# Fitting a nanobody to the sulfur reduction protein DsrE

One lysine stood out on our target, the sulfur reduction protein DsrE. It sat in a helix and offered the starting binder, a nanobody, both a charged side chain and a backbone hydrogen bond. All the structures here were computed, and every binding outcome is a prediction drawn from them, not a measurement.

Target sequence: MQTVDFVATLFDGTSNPNKITVAFTMALNALKKGHSAMVLLMVEAVELGKPAMLDPIDIGKPFSPAAELLEQFLAAGGRIGICGSCMIHNGFTAEEMVPGYEIITAPDVIDLLMAAKGSLQIT

Starting nanobody, numbered sequentially along the chain: EVQLVESGGGLVQPGRSLTLSCAASGFDFRGASMGWYRQAPGKQRELVAAISSFATVYADSVKGRFTISRDNAKNSIYLQMNSLRPEDTALYYCAAALRIRPSFSYWGQGTQVTVSS

The two are predicted to dock like this:
């Protein structure tokens, strides 16, 4: 598993738009500062791995809309990881997820966190 | 083989403009994210601008002054740098993130931009 400098973890899905917005704001800022970055979707947040899930999320100024943050994050080389066990437990298949998002295992999560220079756990 | 070749750097006076070019080969250019990074001596490499088929992103320090663009027919990206300042002095690198794992992992050798009186 290719590791990154910064890891942000998300646990809540669309029920908590503030957490989604902050996670992507911080991860995008890591990319802007020249660090590699990954956002990990775990527990309920695995639903965000499906297309267009961030489109309705706009918590207002001073934050940018979440879909805009996601697009910029991906354009700047950001990576998305999806917990495979969480995905299956929530009734989703890999085929439903955005192409290019990575399905990861529990050992992968540990390797990513242990190799990162910094992390933010957004539970 | 992935190759990224930068050009267009040089010495310019403050307030002037430069255009950087990066010619890419050896991968599916349309599906890649491309970027410009810069590194001044003794500082960390930082993102200047990035572009995908969907979006652009700019560092706050260059927003409004620099413009990234992409020409898929020429497999090239450009950085139009207007209103240059001494703090823009750096080695500028072209970078590519391929579609499957979109971390920037391919880099050019860099082109020097020096902004000085």
């Amino acid at each position: 598993m290719q590791t990154v400098d910064f890891v942000a973890t998300l646990f809540d899905g669309t029920s908590n738009p503030n957490k989604i917005t902050v996670a992507f704001t911080m991860a995008l800022n890591a990319l802007k500062k020249g660090h590699s970055a990954m956002v990990l979707l775990m527990v309920e947040a695995v639903e965000l791995g499906k297309p267009a899930m961030l489109d309705p999320i706009d918590i207002g100024k001073p934050f940018s809309p979440a879909a805009e943050l996601l697009e910029q994050f991906l354009a700047a080389g950001g990576r998305i990881g999806i917990c495979g066990s969480c995905m299956i437990h929530n009734g989703f298949t890999a085929e439903e997820m955005v192409p290019g998002y990575e399905i990861i295992t529990a050992p992968d999560v540990i390797d990513l966190l242990m190799a990162a220079k910094g992390s933010l756990q957004i539970t | 083989e992935v190759q990224l070749v930068e050009s267009g750097g040089g010495l310019v006076q403050p307030g002037r403009s430069l255009t950087l070019s990066c010619a890419a080969s050896g991968f599916d250019f349309r599906g890649a994210s491309m970027g410009w990074y810069r590194q001044a001596p003794g500082k960390q490499r930082e993102l200047v601008a990035a572009i995908s088929s969907f979006a652009t992103v700019y560092a706050d320090s260059v927003k409004g002054r620099f413009t990234i663009s992409r020409d898929n027919a020429k497999n090239s990206i450009y950085l139009q740098m207007n209103s240059l300042r001494p703090e823009d002095t750096a080695l500028y690198y072209c970078a590519a993130a391929l579609r499957i794992r979109p971390s920037f992992s391919y880099w050019g050798q860099g082109t020097q931009v020096t902004v000085s009186s």

That lysine was target K32. From the nanobody's framework, D60 formed a salt bridge with it, while L47 lay against it and bonded backbone to backbone. The binding loops covered a helical stretch from target E71 to A76 and reached on to G77 and R79. Each variant changed the nanobody, building on the best design so far, which we will call the current lead.

## 1. V57F/F104L

It was through V57F/F104L that the binder was first modified, and its predicted affinity fell sharply. V57 in CDR2 had rested on target Q72 and A76, and F104 in CDR3 on target A76 and G77. With one enlarged and the other stripped of its ring, no reliable pose emerged. Either change could have been responsible.

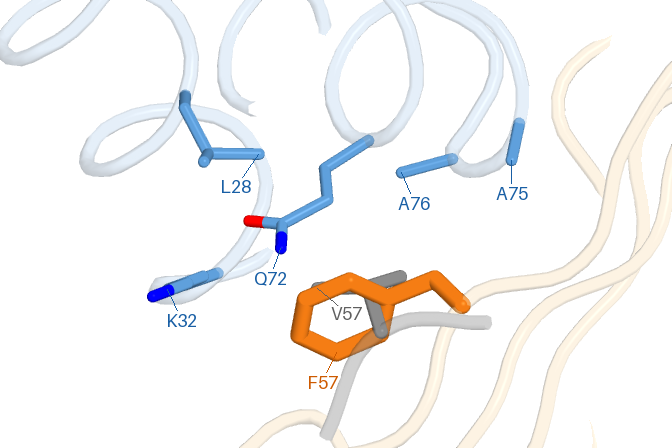
V57F is shown with the old side chain gray, the new one orange, and target L28, K32, Q72, A75 and A76 blue. In every panel, a dashed line is a polar contact in that particular model; the description keeps to bonds found in a majority of the models.

## 2. S52Y/P102T/F104S

The predicted binding verdict on S52Y/P102T/F104S: much worse. In the current lead, S52 of CDR2 touched target A75, and P102 of CDR3 leaned on the target's strand residue R79. The variant could not be placed with confidence. Tyrosine may have crowded the helix, or serine may have left target A76 and G77 uncovered.

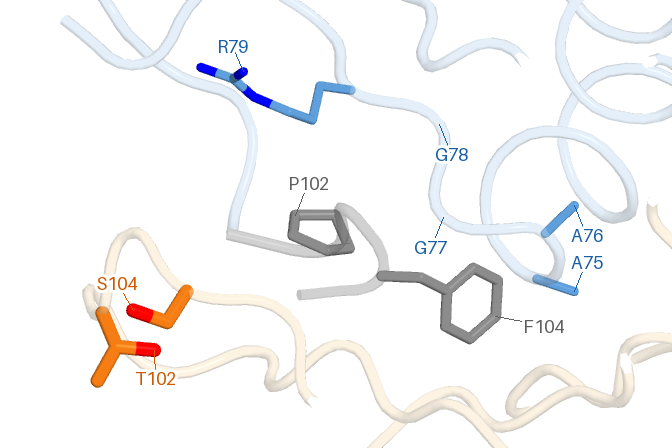
P102T/F104S is laid onto the earlier pose, beside target A75 through R79.

## 3. A55K

Of the two, the current lead and the A55K variant, the lead was by far the better predicted binder. A55 in CDR2 had sat against target E71. We might expect lysine to welcome a glutamate neighbor, yet no convincing complex formed. Perhaps this position had room for a methyl group and little more.

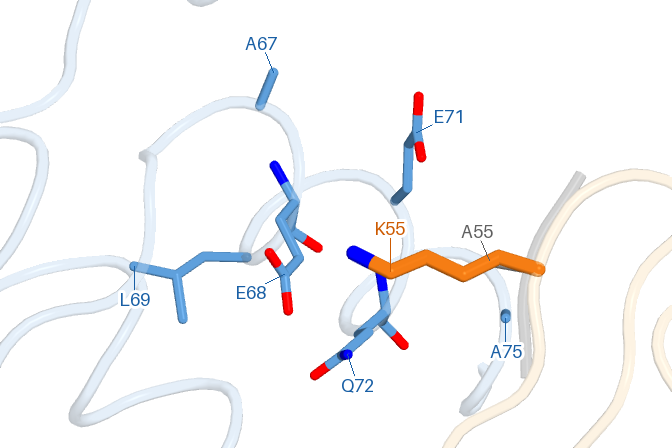
A55K is laid onto the earlier pose, near target E68, E71, Q72 and A75.

## 4. V57L

With V57L, the binder's computed affinity dropped steeply. Valine had fitted against target Q72 and A76, whereas leucine left the binding geometry uncertain. Both are hydrophobic, so shape was the likelier problem: leucine is longer and branches farther from the backbone.

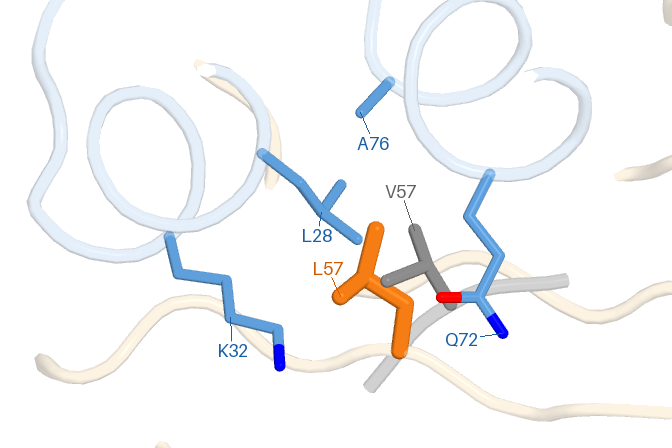
V57L appears with target L28, K32, Q72 and A76.

## 5. S33H/A50Y/V57Q

For S33H/A50Y/V57Q, the verdict was far weaker predicted binding. S33 in CDR1 had hydrogen-bonded to the backbone of target A75, while A50 and V57 in CDR2 both met target A76. All three grew, and no dependable pose remained. Crowding was a plausible cause, though we cannot assign it to one change.

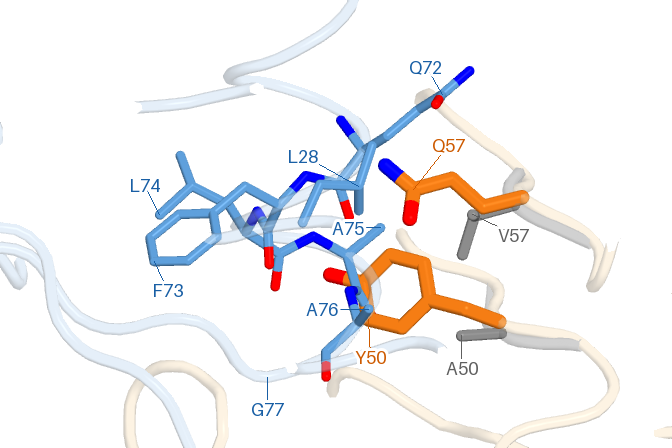
V57Q and A50Y are laid onto the earlier pose, near target L28 and Q72 through G77.

## 6. A55F/R101G

Between the current lead and A55F/R101G, the prediction strongly favored the lead. A ring replaced the binder's methyl group beside target E71, and CDR3 lost an arginine that had only grazed target Q2. The variant had no trustworthy placement. Bulk at position 55 may have hurt, as may the flexibility of glycine.

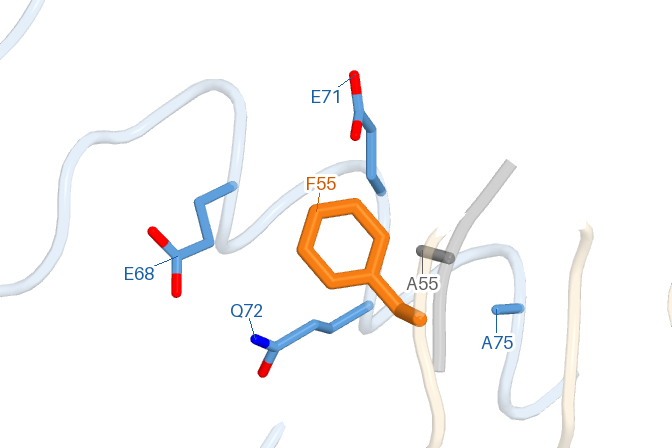
A55F appears with target E68, E71, Q72 and A75.

## 7. V57I

The binder was next modified through V57I, and its expected affinity fell a long way. Isoleucine keeps valine's branching and adds just one carbon, yet the fit against target Q72 and A76 gave way to an unresolved pose. That suggested very little spare room.

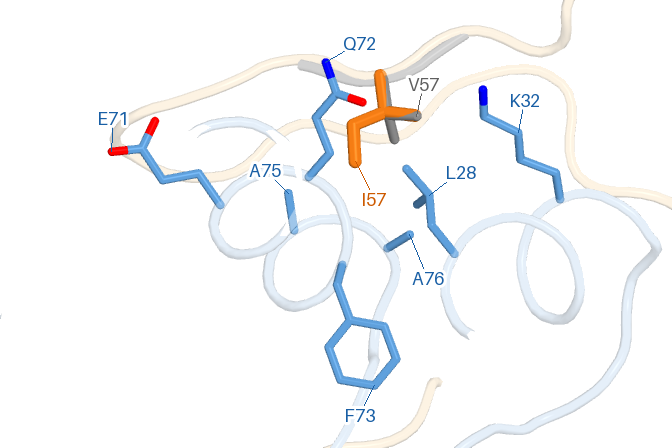
V57I is laid onto the earlier pose, near target L28, K32, Q72 and A76.

## 8. F54R

The verdict on F54R: predicted binding improved greatly. F54 in CDR2 had scarcely reached target E71, but arginine lay against that glutamate and formed a salt bridge with it. A long, positively charged side chain suits an acidic partner as a phenyl ring cannot, which probably explained the gain. This variant became the current lead.

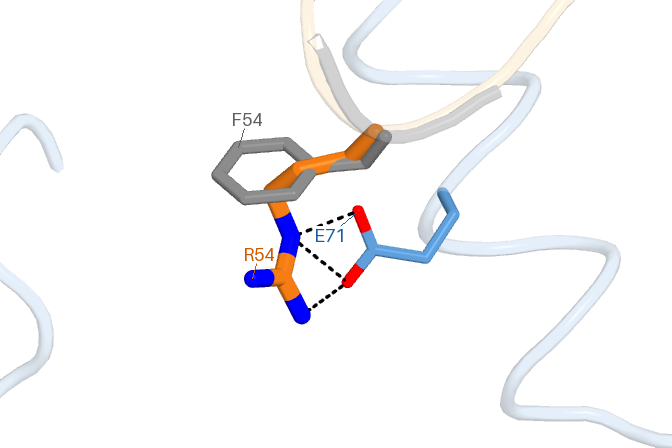
F54R appears with target E71.

## 9. S52T/R101G

Of the current lead and S52T/R101G, the lead was the better predicted binder. Where S52 had touched target A75, threonine met target E71 and hydrogen-bonded to it. R101 had held no steady contact, and glycine merely brushed target L74.

The whole nanobody shifted. Its Y37 bonded to the backbone of target A76 and G77, its L47 left target K32 for A76, and its A50 lost target A76. The new bonds apparently did not repay those losses, and neither change was kept.

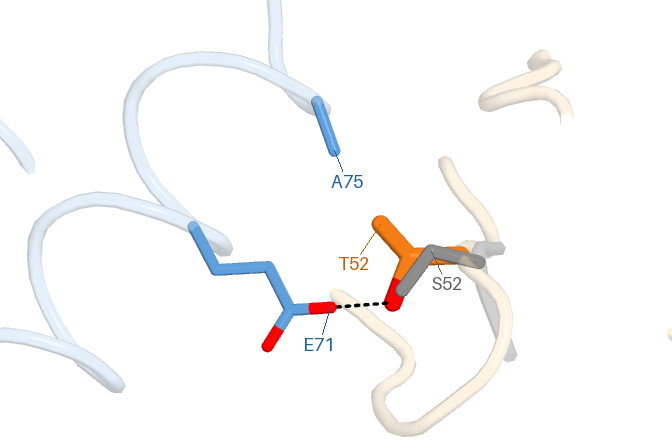
S52T appears with target E71 and A75, with the old binder laid onto the new pose.

## 10. A55I/Y58R

When the binder took on A55I/Y58R, its modelled affinity fell heavily. A55 had nestled against target E71, while Y58 in CDR2 had only skimmed target K32. No credible pose was found. A larger residue at position 55 was again a suspect, although the pair left this unproven.

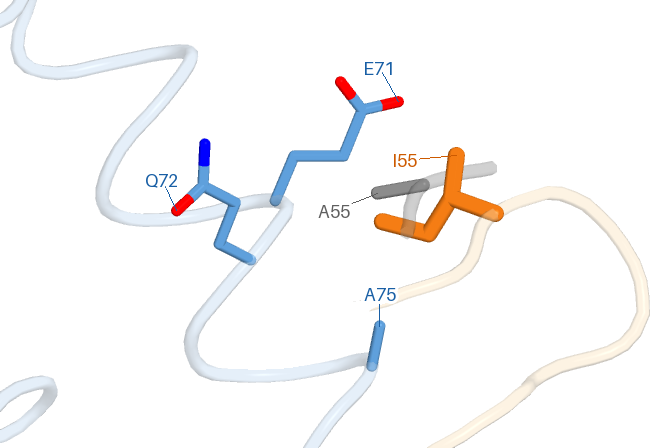
A55I appears with target E71, Q72 and A75.

## 11. A50M

The computed verdict on A50M: binding worsened greatly. Binder A50 had met target A76, alanine against alanine, a pairing that lets two backbones approach closely. With methionine the complex became uncertain, presumably because the longer side chain held the surfaces apart.

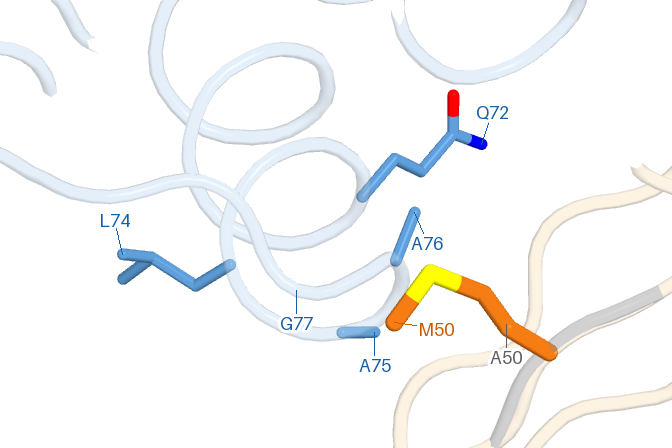
A50M is laid onto the earlier pose, near target Q72 and L74 through G77.

## 12. A55K/V57Q

Set against A55K/V57Q, the current lead was predicted to bind far better. Compact nonpolar residues facing target E71, Q72 and A76 became long polar ones, and no clear pose survived. A55K had already fared badly alone, so we learned little about the glutamine.

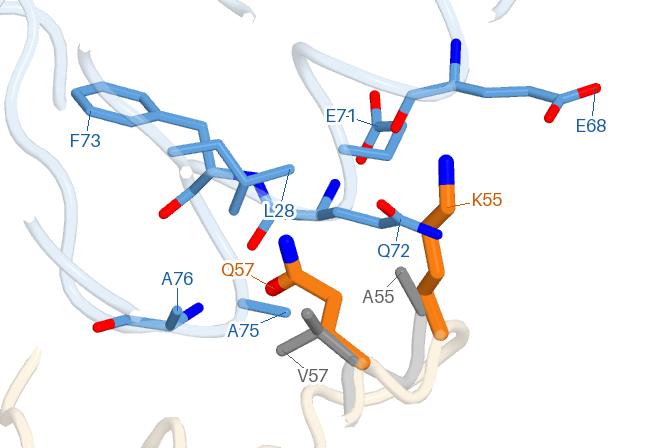
A55K/V57Q is laid onto the earlier pose, near target E68, E71, Q72 and A76.

## 13. V57S

It was V57S that modified the binder next, and predicted affinity plunged. Serine is smaller than valine, so crowding could hardly explain why this variant lacked a reliable pose. More likely, the surface at target Q72 and A76 needed nonpolar filling as well as a close match in size.

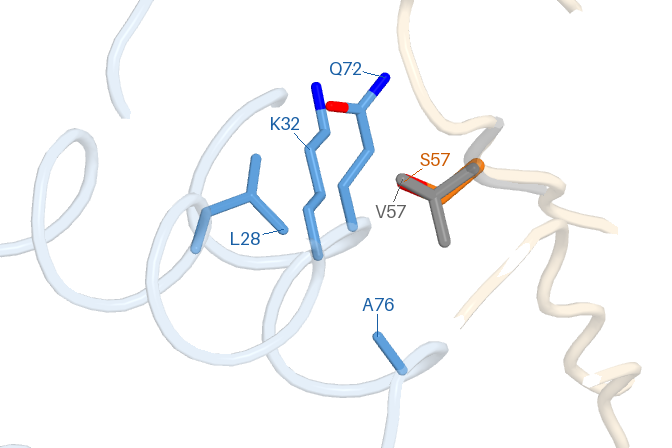
V57S is laid onto the earlier pose, near target L28, K32, Q72 and A76.

## 14. Y58R/F104R

For Y58R/F104R, the verdict was improved predicted binding. R58 only grazed target K32, as tyrosine had, and R104 gave up the ring's contacts with target A76 and G77 without finding a steady partner.

The pose moved, separating binder L47 from target K32 and binder S52 from target A75. In exchange, the nanobody's framework made hydrogen bonds from Y37 to the backbone of target A76, and from Q44 to target D5 and K117. These may have compensated, but the arginines' own contacts did not explain the gain. Both changes joined F54R in the current lead.

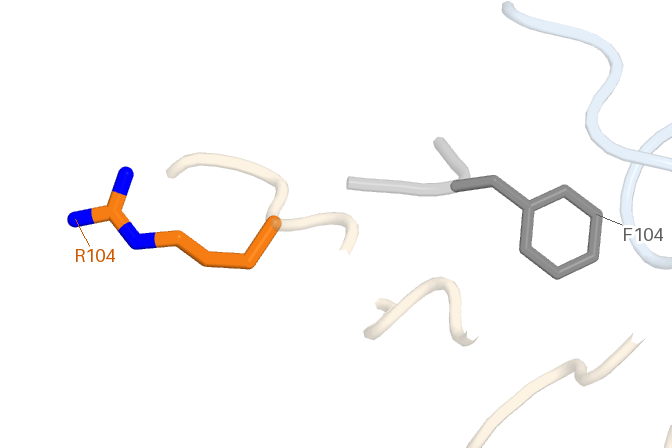
F104R appears with the old binder laid onto the new pose and no target residue close enough to draw.

## 15. R101G/P102Q/R104F

Of the current lead and R101G/P102Q/R104F, the variant was the better predicted binder. R101 had been bonding to the backbone of target A94 and M97, while P102 and R104 had no steady partners. Now G101 and Q102 lightly touched the target around G78 and R79, and the restored F104 covered target A76 and G77.

The pose shifted again. The hydrogen bonds from binder Y37 and Q44 disappeared, but L47 regained target K32 and S33 bonded to the backbone of target A75. A flat ring suits the shallow surface of an alanine and a glycine and may have helped reseat the binder, though the three changes cannot be separated. All were carried forward.

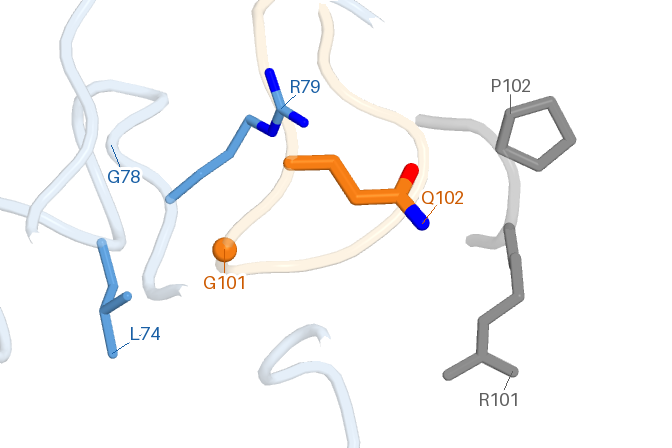
R101G/P102Q appears with target L74, G78 and R79, with the old binder laid onto the new pose.

## 16. S52F

Once modified through S52F, the binder lost much of its predicted affinity. Serine had sat against target A75, and with phenylalanine no dependable placement emerged. Together with the earlier tyrosine and threonine variants, this suggested that position 52 lay too near the helix for extra bulk.

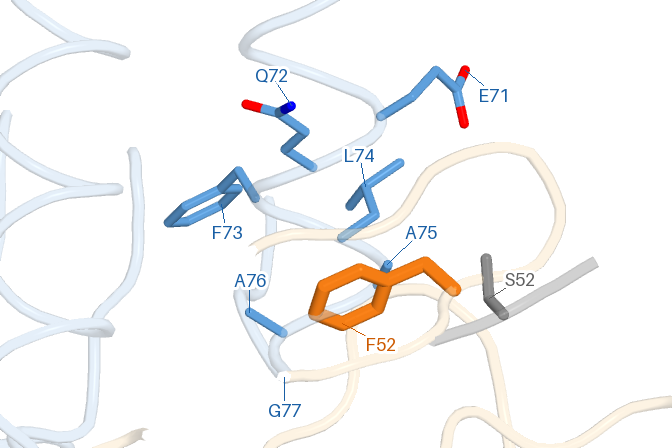
S52F is laid onto the earlier pose, beside target E71 through G77.

## 17. A50L/I51Y/F104M

The predicted verdict on A50L/I51Y/F104M: far poorer binding. Binder A50 and F104 had both contacted target A76, and I51 in CDR2 had just brushed target A75. The variant's pose was unresolved. Leucine may have crowded position 50, as methionine seemed to, but the other changes could also have contributed.

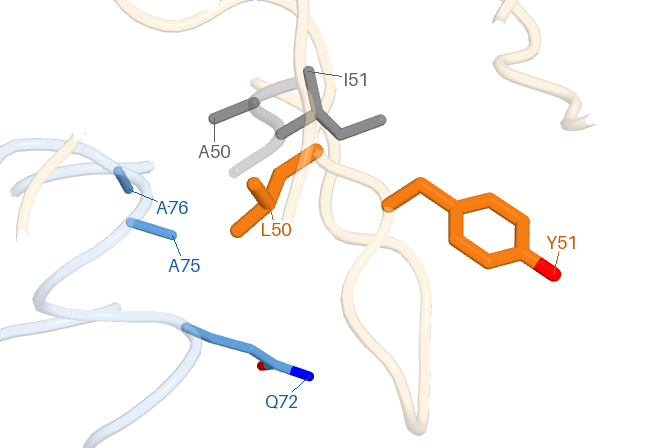
A50L/I51Y appears with target Q72, A75 and A76.

## 18. R54K/V57Y/Q102T

Between the current lead and R54K/V57Y/Q102T, the lead was much the stronger predicted binder. K54 still touched target E71 but made no salt bridge, and T102, like glutamine, only skimmed target G77 through R79. Y57 left valine's partner, target Q72, and reached target L28, K32 and A76.

Meanwhile, binder L47 lost target K32 and met A76 instead, and the backbone of binder T56 lost its hydrogen bond to target Q72. Tyrosine may have displaced these neighbors, although the missing salt bridge could have mattered as much.

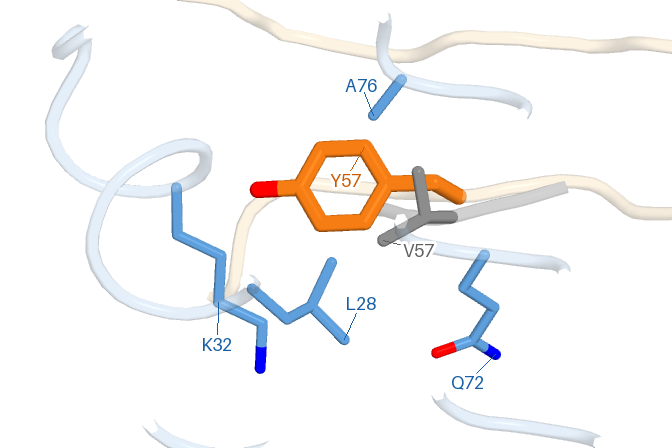
V57Y appears with target L28, K32, Q72 and A76.

## What this target wants from a binder

The best design overall was variant 15. It differed from the start by F54R/Y58R/R101G/P102Q and was predicted to bind far better, with a confidently modelled interface.

Final sequence: EVQLVESGGGLVQPGRSLTLSCAASGFDFRGASMGWYRQAPGKQRELVAAISSRATVRADSVKGRFTISRDNAKNSIYLQMNSLRPEDTALYYCAAALRIGQSFSYWGQGTQVTVSS

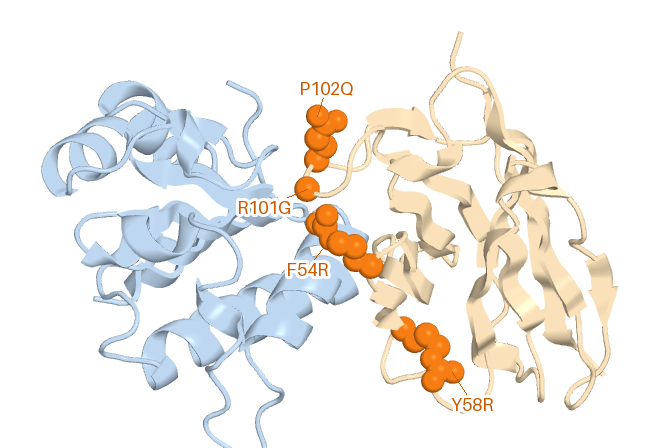
The whole final complex shows the target in pale blue and the binder in pale orange, with side chains that differ from the start as orange spheres.

The predictions favored arginine at binder position 54, paired with target E71, the only gain traced to a single change. Around it, they favored compact binder residues: A50 against target A76, S33 and S52 at target A75, A55 against target E71 and Q72, and V57 against target Q72, which also bonded to the backbone of binder T56.

At the edges, the best model held target K32 with binder L47 and D60, covered target L74 with binder I100, and laid the ring of binder F104 over target A76 and G77. That ring was not indispensable, since a shifted pose did well without it. The binder's R58, G101 and Q102 arrived alongside other changes, so their separate worth remained unknown.

Above all, the predictions argued against added bulk at binder positions 50, 52 and 55, and against replacing V57 with anything tried, larger or smaller. They favored a close, low surface against the target's helix, with the long positive side chain reaching in from position 54.